The binder covers a mostly helical patch on a PA2169 family four-helix-bundle protein from Sphingomonadales. The surface is rich in glutamates, with a leucine, an isoleucine and a few small residues offering nonpolar footing between the charges. No binding has been measured, and every structure and effect described here is a computational prediction.

Target sequence: MAAAGNTLDDARKEYNNCLVELHNENVEAKTSASGFRKIADEGCAEERKKYTSIMIAEEKRYGSNQAEATDYANEEADGVAAYIKSAFAENADKGIKLVPEQ

The binder is a 125-residue nanobody, numbered sequentially along the chain and not by an antibody scheme.

Starting design: QVQLVESGGGSVQAGGSLRLSCAASGSIYNVKIAGWFRQAPGKEREGVAALYPKRNFTYYADSVKGRFTVSLDNAKNTVYLQMNSLKPEDTALYYCAALYSLGSGEVVNDLWLYWGQGTQVTVSA

Structure prediction before any mutation:
């Protein structure tokens, strides 16, 4: 019944932390930066769906239609992924890993 | 300790097909990533295709997407790479690789990457 684990920020954090784990696995697997960009688009699909679904519901409560809400939610999720993709491009050759959010 | 043994390499004419196998001595349920790299003479090693078993996700490099298929047979502890519509540019030494987690989560570097010895694929024009 409690929504604390399904709040928007918790879902964002879960998506971010899935991408952090994916980043760290692929640093160790010697994945190229171009390969990782594609892997990040699909490798955390369940966490992304949860995050975007919560955001779509929020946006529709505030008057957006489905298409508008979906576009906004995807832009926000893409922003989370973009940070991790850029970090990978800097970190992969150095073996540097990211730390998940608390 | 995991050992990976590739087989199925060889020579083929352009447009042909080959199927590579990678037999694992240990359970591949414990693997985070299993897949294939290739290295052509004078070039850097590149990732070709990879399975992420726990994420139900498969990656393909752009150069092979639509032509290559990676798959897993849990009963045989074997990862396959089906290579169709082969081109001379696909000529390379192909390596199976697998990344394992130790499962503790307490240590800084608990992931281990294992490699096979490679199998040669040669595609003639």
């Amino acid at each position: 019944m409690a929504a604390a684990g399904n709040t928007l920020d918790d879902a964002r954090k879960e998506y971010n932390n899935c991408l952090v784990e994916l980043h760290n696995e692929n640093v160790e697997a010697k994945t190229s930066a171009s390969g990782f960009r594609k892997i990040a688009d699909e490798g955390c699909a369940e966490e992304r769906k949860k995050y975007t679904s919560i955001m779509i519901a929020e946006e529709k409560r505030y008057g957006s239609n489905q298409a508008e809400a979906t576009d906004y939610a995807n832009e926000e999720a893409d922003g989370v992924a973009a940070y991790i993709k850029s970090a990978f491009a800097e970190n992969a050759d150095k073996g540097i890993k990211l730390v998940p959010e608390q | 300790q995991v050992q990976l043994v590739e087989s199925g390499g060889g020579s083929v004419q352009a447009g042909g097909s080959l199927r590579l196998s990678c037999a694992a001595s240990g359970s591949i349920y414990n693997v985070k990533i299993a897949g294939w790299f290739r290295q052509a003479p004078g070039k850097e090693r590149e990732g070709v295709a990879a399975l992420y078993p726990k994420r139900n996700f498969t990656y393909y490099a752009d150069s092979v997407k639509g032509r290559f298929t990676v798959s897993l047979d849990n009963a045989k502890n074997t990862v396959y790479l089906q290579m169709n519509s082969l081109k001379p540019e696909d000529t390379a030494l192909y390596y199976c690789a697998a990344l394992y987690s130790l499962g503790s989560g307490e240590v800084v570097n608990d992931l281990w990457l294992y490699w096979g010895q490679g199998t040669q694929v040669t595609v003639s024009a």

In the starting model, K32 in the binder's CDR1 forms salt bridges with target E21 and E25, and its neighbour I33 rests against E25. CDR2 spreads Y52, R55, F57 and Y59 over the target from E21 to G43, and framework D62 pairs with target K38. From CDR3, L99 and L111 lie against target E25 and E28, while L113 meets A29. Each variant makes one replacement in the working design, meaning the best design so far.

## Variant 1: L111V

With L111V, the predicted grip on the target loosens sharply. The CDR3 leucine packs against target E25 and E28, whereas the valine variant has no reliable pose. Valine is still nonpolar, but it is shorter and branches next to the backbone, so it may be unable to reach the same surface. L111 stays.

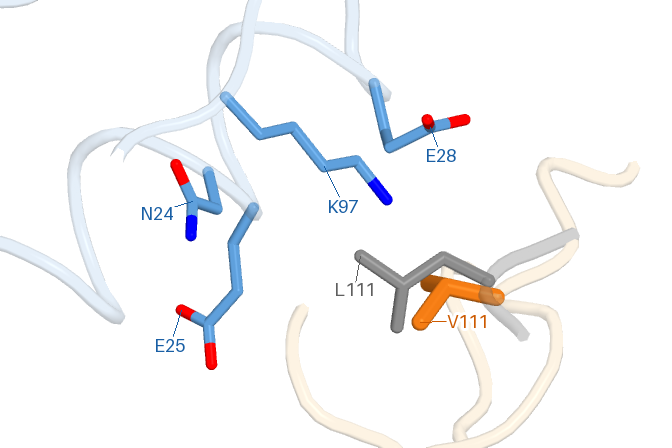
L111V beside target N24, E25, E28 and K97, with the old side chain in gray, the new one in orange and target residues in blue. These views use one predicted model apiece and draw its polar contacts as dashes; the text counts only contacts that most of the models share.

## Variant 2: L99N

For L99N, the prediction is much weaker binding than the working design. This CDR3 leucine also lies against target E25 and E28, and with asparagine the model cannot place the binder convincingly. A glutamate has a nonpolar stem beneath its charged tip, and leucine's shape and greasy surface probably suit those stems better than an amide does. L99 is kept.

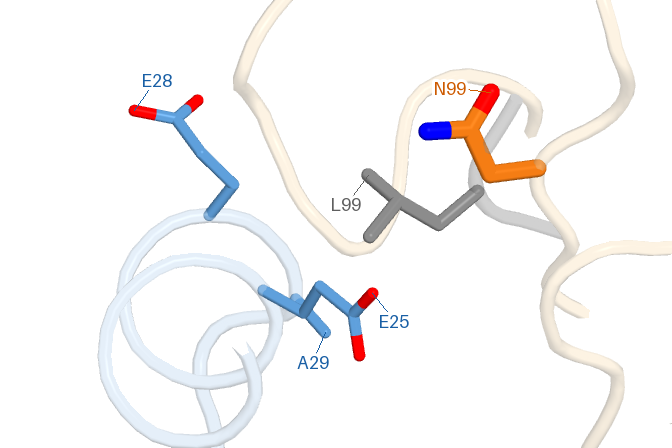
L99N laid onto the earlier design's pose, with target E25, E28 and A29.

## Variant 3: V108N

The model suggests that V108N enhances recognition of the target. The CDR3 valine only grazes target K97, and the asparagine makes no persistent contact in this model, so the contacts do not explain the gain. A polar side chain may simply be more comfortable at this point in the loop. N108 enters the working design.

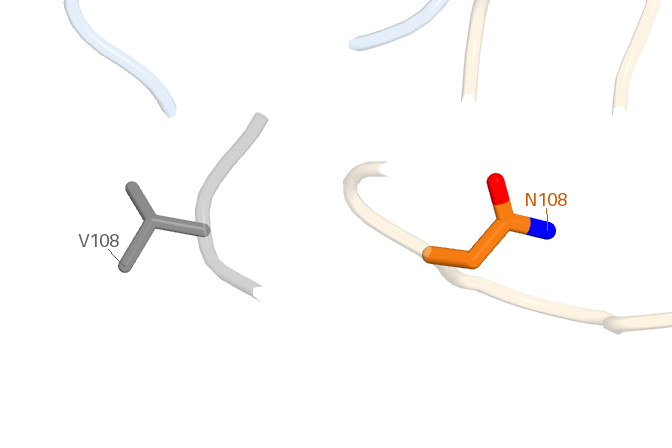
V108N, with the previous binder laid onto the variant's pose and no target residue near enough to draw.

## Variant 4: F57N

I expect F57N to weaken binding considerably. The CDR2 phenylalanine covers target I39, E42 and G43, and without it no dependable pose emerges. Glycine has no side chain, so a flat ring can lie close to the helix there while also touching the isoleucine. A small, polar asparagine presumably cannot cover that area, and F57 remains.

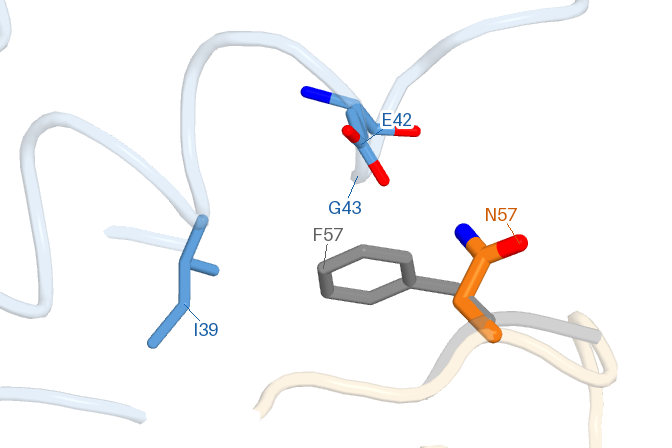
F57N laid onto the earlier design's pose, with target I39, E42 and G43.

## Variant 5: L99P

The modelled hold on the target slackens greatly with L99P. Leucine's packing against target E25 and E28 again gives way to an uncertain placement of the binder. Proline has little reach, lacks a backbone NH and restricts the chain, so it could both remove the packing and distort the base of CDR3. The leucine is retained.

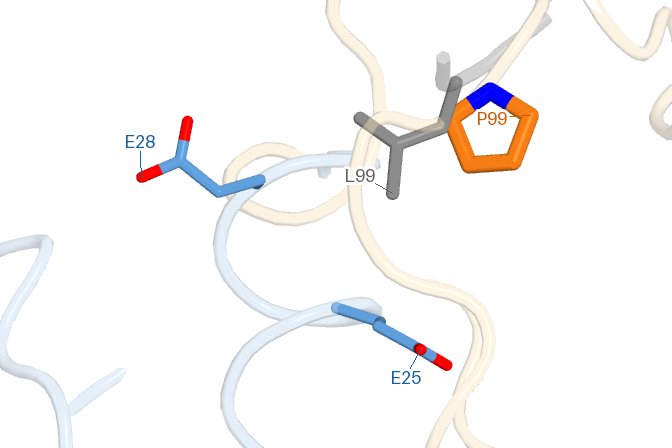
L99P laid onto the earlier design's pose, with target E25 and E28.

## Variant 6: V107L

V107L comes out about level with the working design in predicted binding. In the current model this CDR3 valine touches target E21, while leucine finds no lasting contact. Binder K32 also loses its salt bridge to E21 and its packing on E25. These losses carry no clear cost here, but nothing is gained either, so V107 stays.

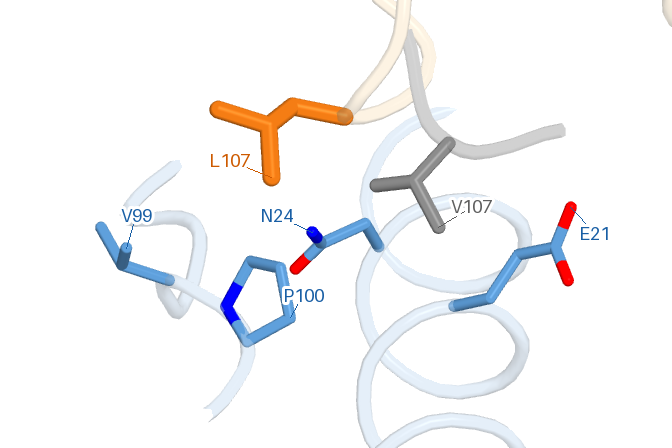
V107L with target E21, N24, V99 and P100.

## Variant 7: I28L

According to the model, I28L improves recognition of the target. Neither side chain at this CDR1 position makes a sustained target contact, so any benefit is probably indirect. Moving the branch away from the backbone might help the loop present binder K32 and I33, though the contacts do not establish that. L28 is carried forward alongside N108.

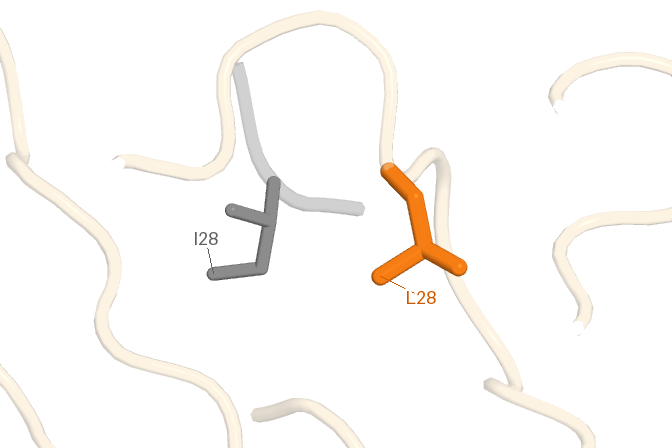
I28L, with the previous binder laid onto the variant's pose and no target residue near enough to draw.

## Variant 8: Y29S

My expectation is that Y29S leaves binding essentially unchanged. This CDR1 position has no regular contact with the target as either tyrosine or serine. Since a large ring can give way to a small hydroxyl side chain with so little effect, it seems to contribute little to the interface. The working design keeps Y29.

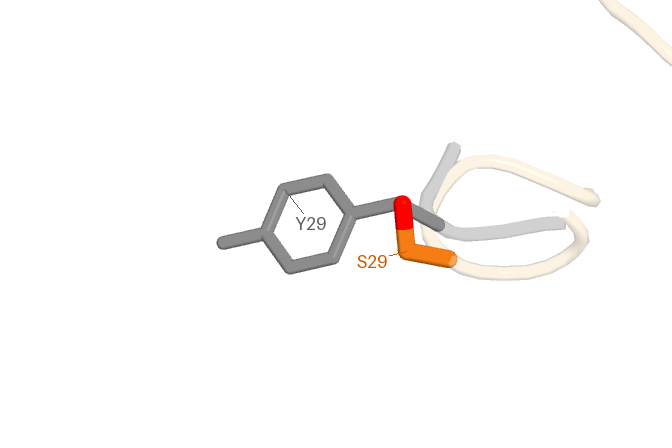
Y29S, with no target residue close enough to be shown.

## Variant 9: L99F

The computed grip becomes far looser with L99F. Phenylalanine preserves the nonpolar character of the leucine that packs on target E25 and E28, yet it yields no trustworthy pose. Taken with asparagine and proline, this suggests that the site needs a particular shape as well as hydrophobicity, and the ring may be too broad and rigid. L99 stays in place.

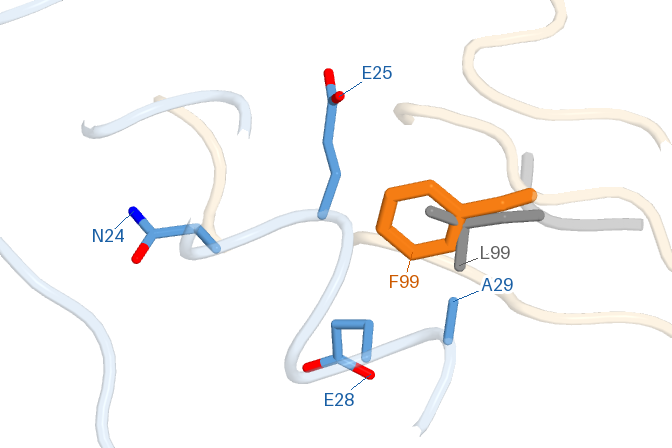
L99F with target N24, E25, E28 and A29.

## Variant 10: R55L

The prediction for R55L is a large drop in binding. The CDR2 arginine forms salt bridges with target E21 and E25, packs on L22 and hydrogen-bonds to the backbone of G43. Leucine keeps only the L22 contact. Binder Y59 also leaves target G35, and binder N108 loses a backbone hydrogen bond to target K97 that the working design now shows.

Arginine's long stem and charged tip appear to tie the acidic residues to the neighbouring helix, which nonpolar packing alone cannot do. R55 is retained.

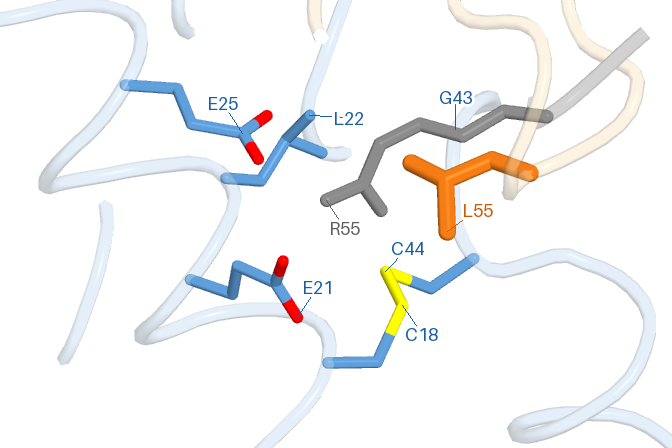
R55L with target C18, E21, L22, E25, G43 and C44.

## Variant 11: G105L

The model indicates that G105L has little effect on recognition. Neither glycine nor leucine engages the target consistently from this part of CDR3, so the added bulk apparently finds nothing to pack against. The backbone hydrogen bond from binder N108 to target K97 disappears without an evident penalty. G105 is kept.

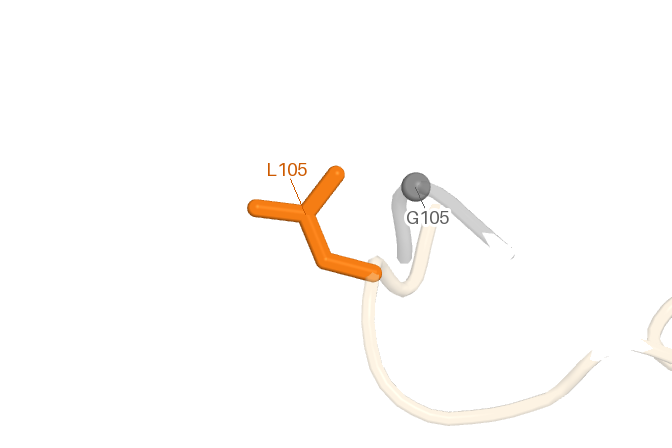
G105L, with no target residue within drawing distance.

## Variant 12: S104G

I would expect about the same binding after S104G. The CDR3 serine has no stable target contact, and neither does glycine. Removing the side chain should give the loop more freedom, but that seems to matter little here. S104 remains.

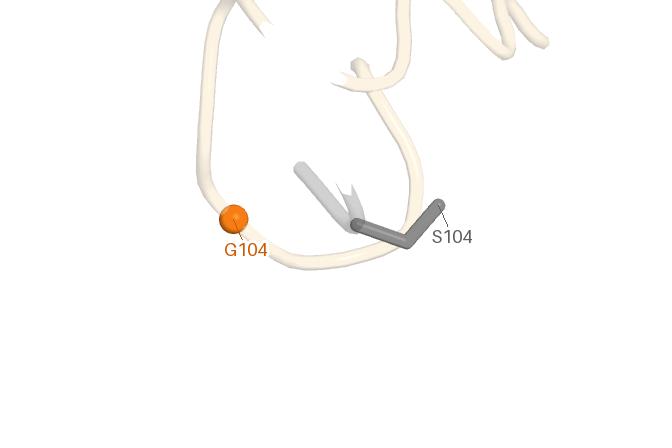
S104G, with the previous binder laid onto the variant's pose and no target residue near enough to draw.

## Variant 13: L99H

With L99H, the predicted hold on the target weakens severely. Where leucine sits against target E25 and E28, histidine leaves the model without a credible pose. Histidine might seem a reasonable partner for glutamates, but it is mostly uncharged at neutral pH and is another rigid ring. All the replacements tried here are consistent with a close fit around leucine's branched aliphatic shape, and L99 stays.

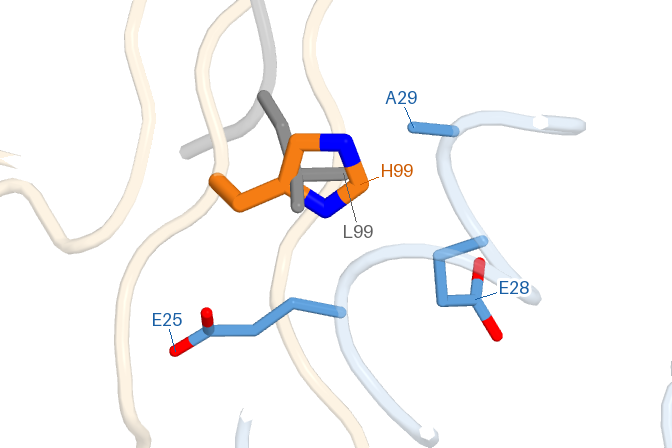
L99H with target E25, E28 and A29.

## Variant 14: E106D

E106D is computed to bind about as well as the working design. The replacement shortens a CDR3 side chain while keeping its negative charge, and neither version has an enduring target contact. Length therefore seems unimportant, although this says nothing about the charge itself. E106 is kept.

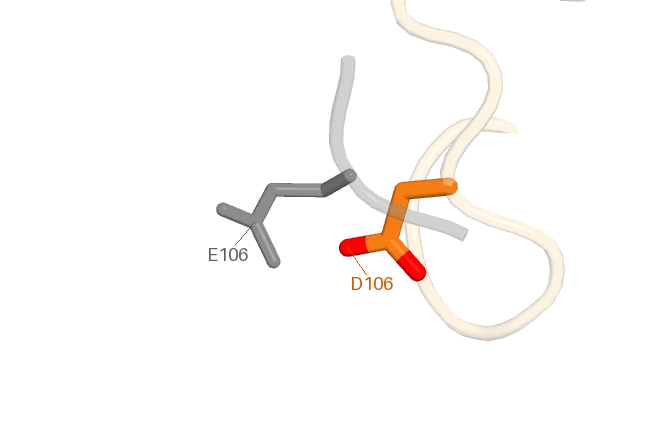
E106D, with no target residue close enough to appear.

## Variant 15: Y52H

The model suggests that Y52H hinders recognition of the target. The CDR2 tyrosine packs against target L22, N26 and I39 and hydrogen-bonds to N26. Histidine only brushes those residues and loses the hydrogen bond. Its smaller ring probably falls short of a site where tyrosine supplies both a broad face and a well-placed hydroxyl, so Y52 remains.

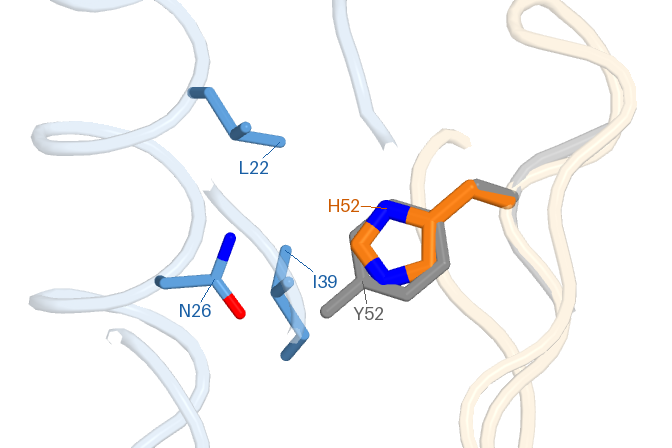
Y52H with target L22, N26 and I39.

## Variant 16: K32F

My reading of the prediction is that K32F weakens binding. In the working design this CDR1 lysine forms a salt bridge with target E21 and packs on E25, and phenylalanine preserves only the packing. Binder R55 also loses its salt bridge to E21 and its hydrogen bond to the G43 backbone, while binder Y59 comes away from target G35. Exchanging the charge for a bulky ring seems to unsettle CDR2 as well, and K32 stays.

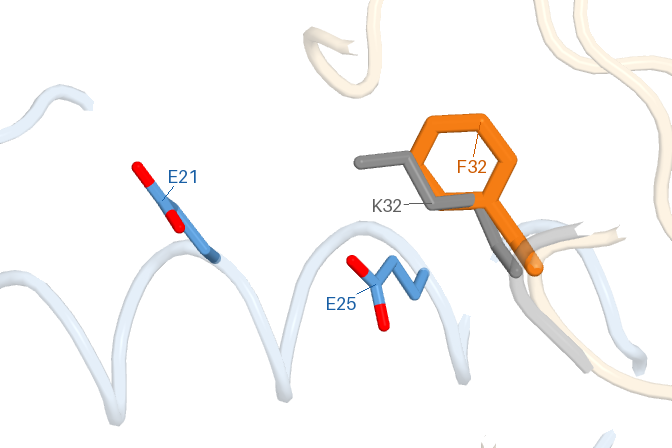
K32F with target E21 and E25.

## The final design

The best design overall carries I28L and V108N, and it is predicted to bind far better than the starting nanobody, with a confidently modelled interface. In this model binder N108 packs against target N24 and makes the backbone hydrogen bond to K97. Those contacts were not persistent when the asparagine first appeared, so they are an uncertain explanation for its benefit.

Final design: QVQLVESGGGSVQAGGSLRLSCAASGSLYNVKIAGWFRQAPGKEREGVAALYPKRNFTYYADSVKGRFTVSLDNAKNTVYLQMNSLKPEDTALYYCAALYSLGSGEVNNDLWLYWGQGTQVTVSA

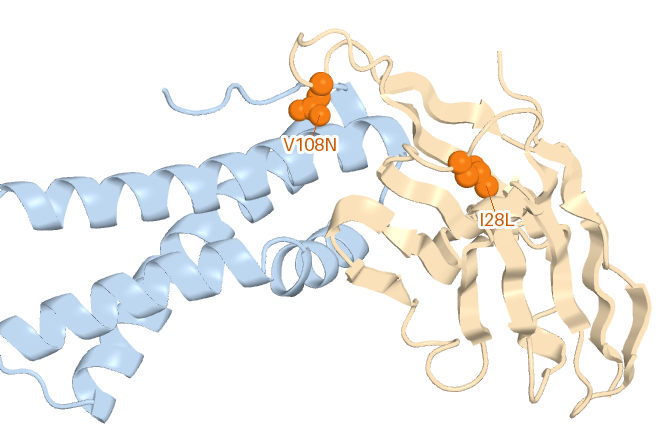
The whole final complex, with the target in pale blue, the binder in pale orange and the side chains that differ from the start as orange spheres.

## What this target wants

The predictions favor positive charge facing target E21 and E25, supplied by arginine at binder position 55 and lysine at 32. They favor large aromatics in CDR2, with Y52 reaching target L22, N26 and I39, and F57 covering I39, E42 and G43. Against the side chains of target E25 and E28, they favor leucine at binder positions 99 and 111. Binder I33, Y59, D62 and L113 complete the modelled interface but were never varied.

Away from this core, the model prefers leucine at binder position 28 and asparagine at 108, and is indifferent to the replacements tried at 29 and 104 through 107. The changes it disfavors are trading the basic residues for nonpolar ones, shrinking the CDR2 aromatics, shortening L111, and putting an amide, a proline or an aromatic ring in place of L99.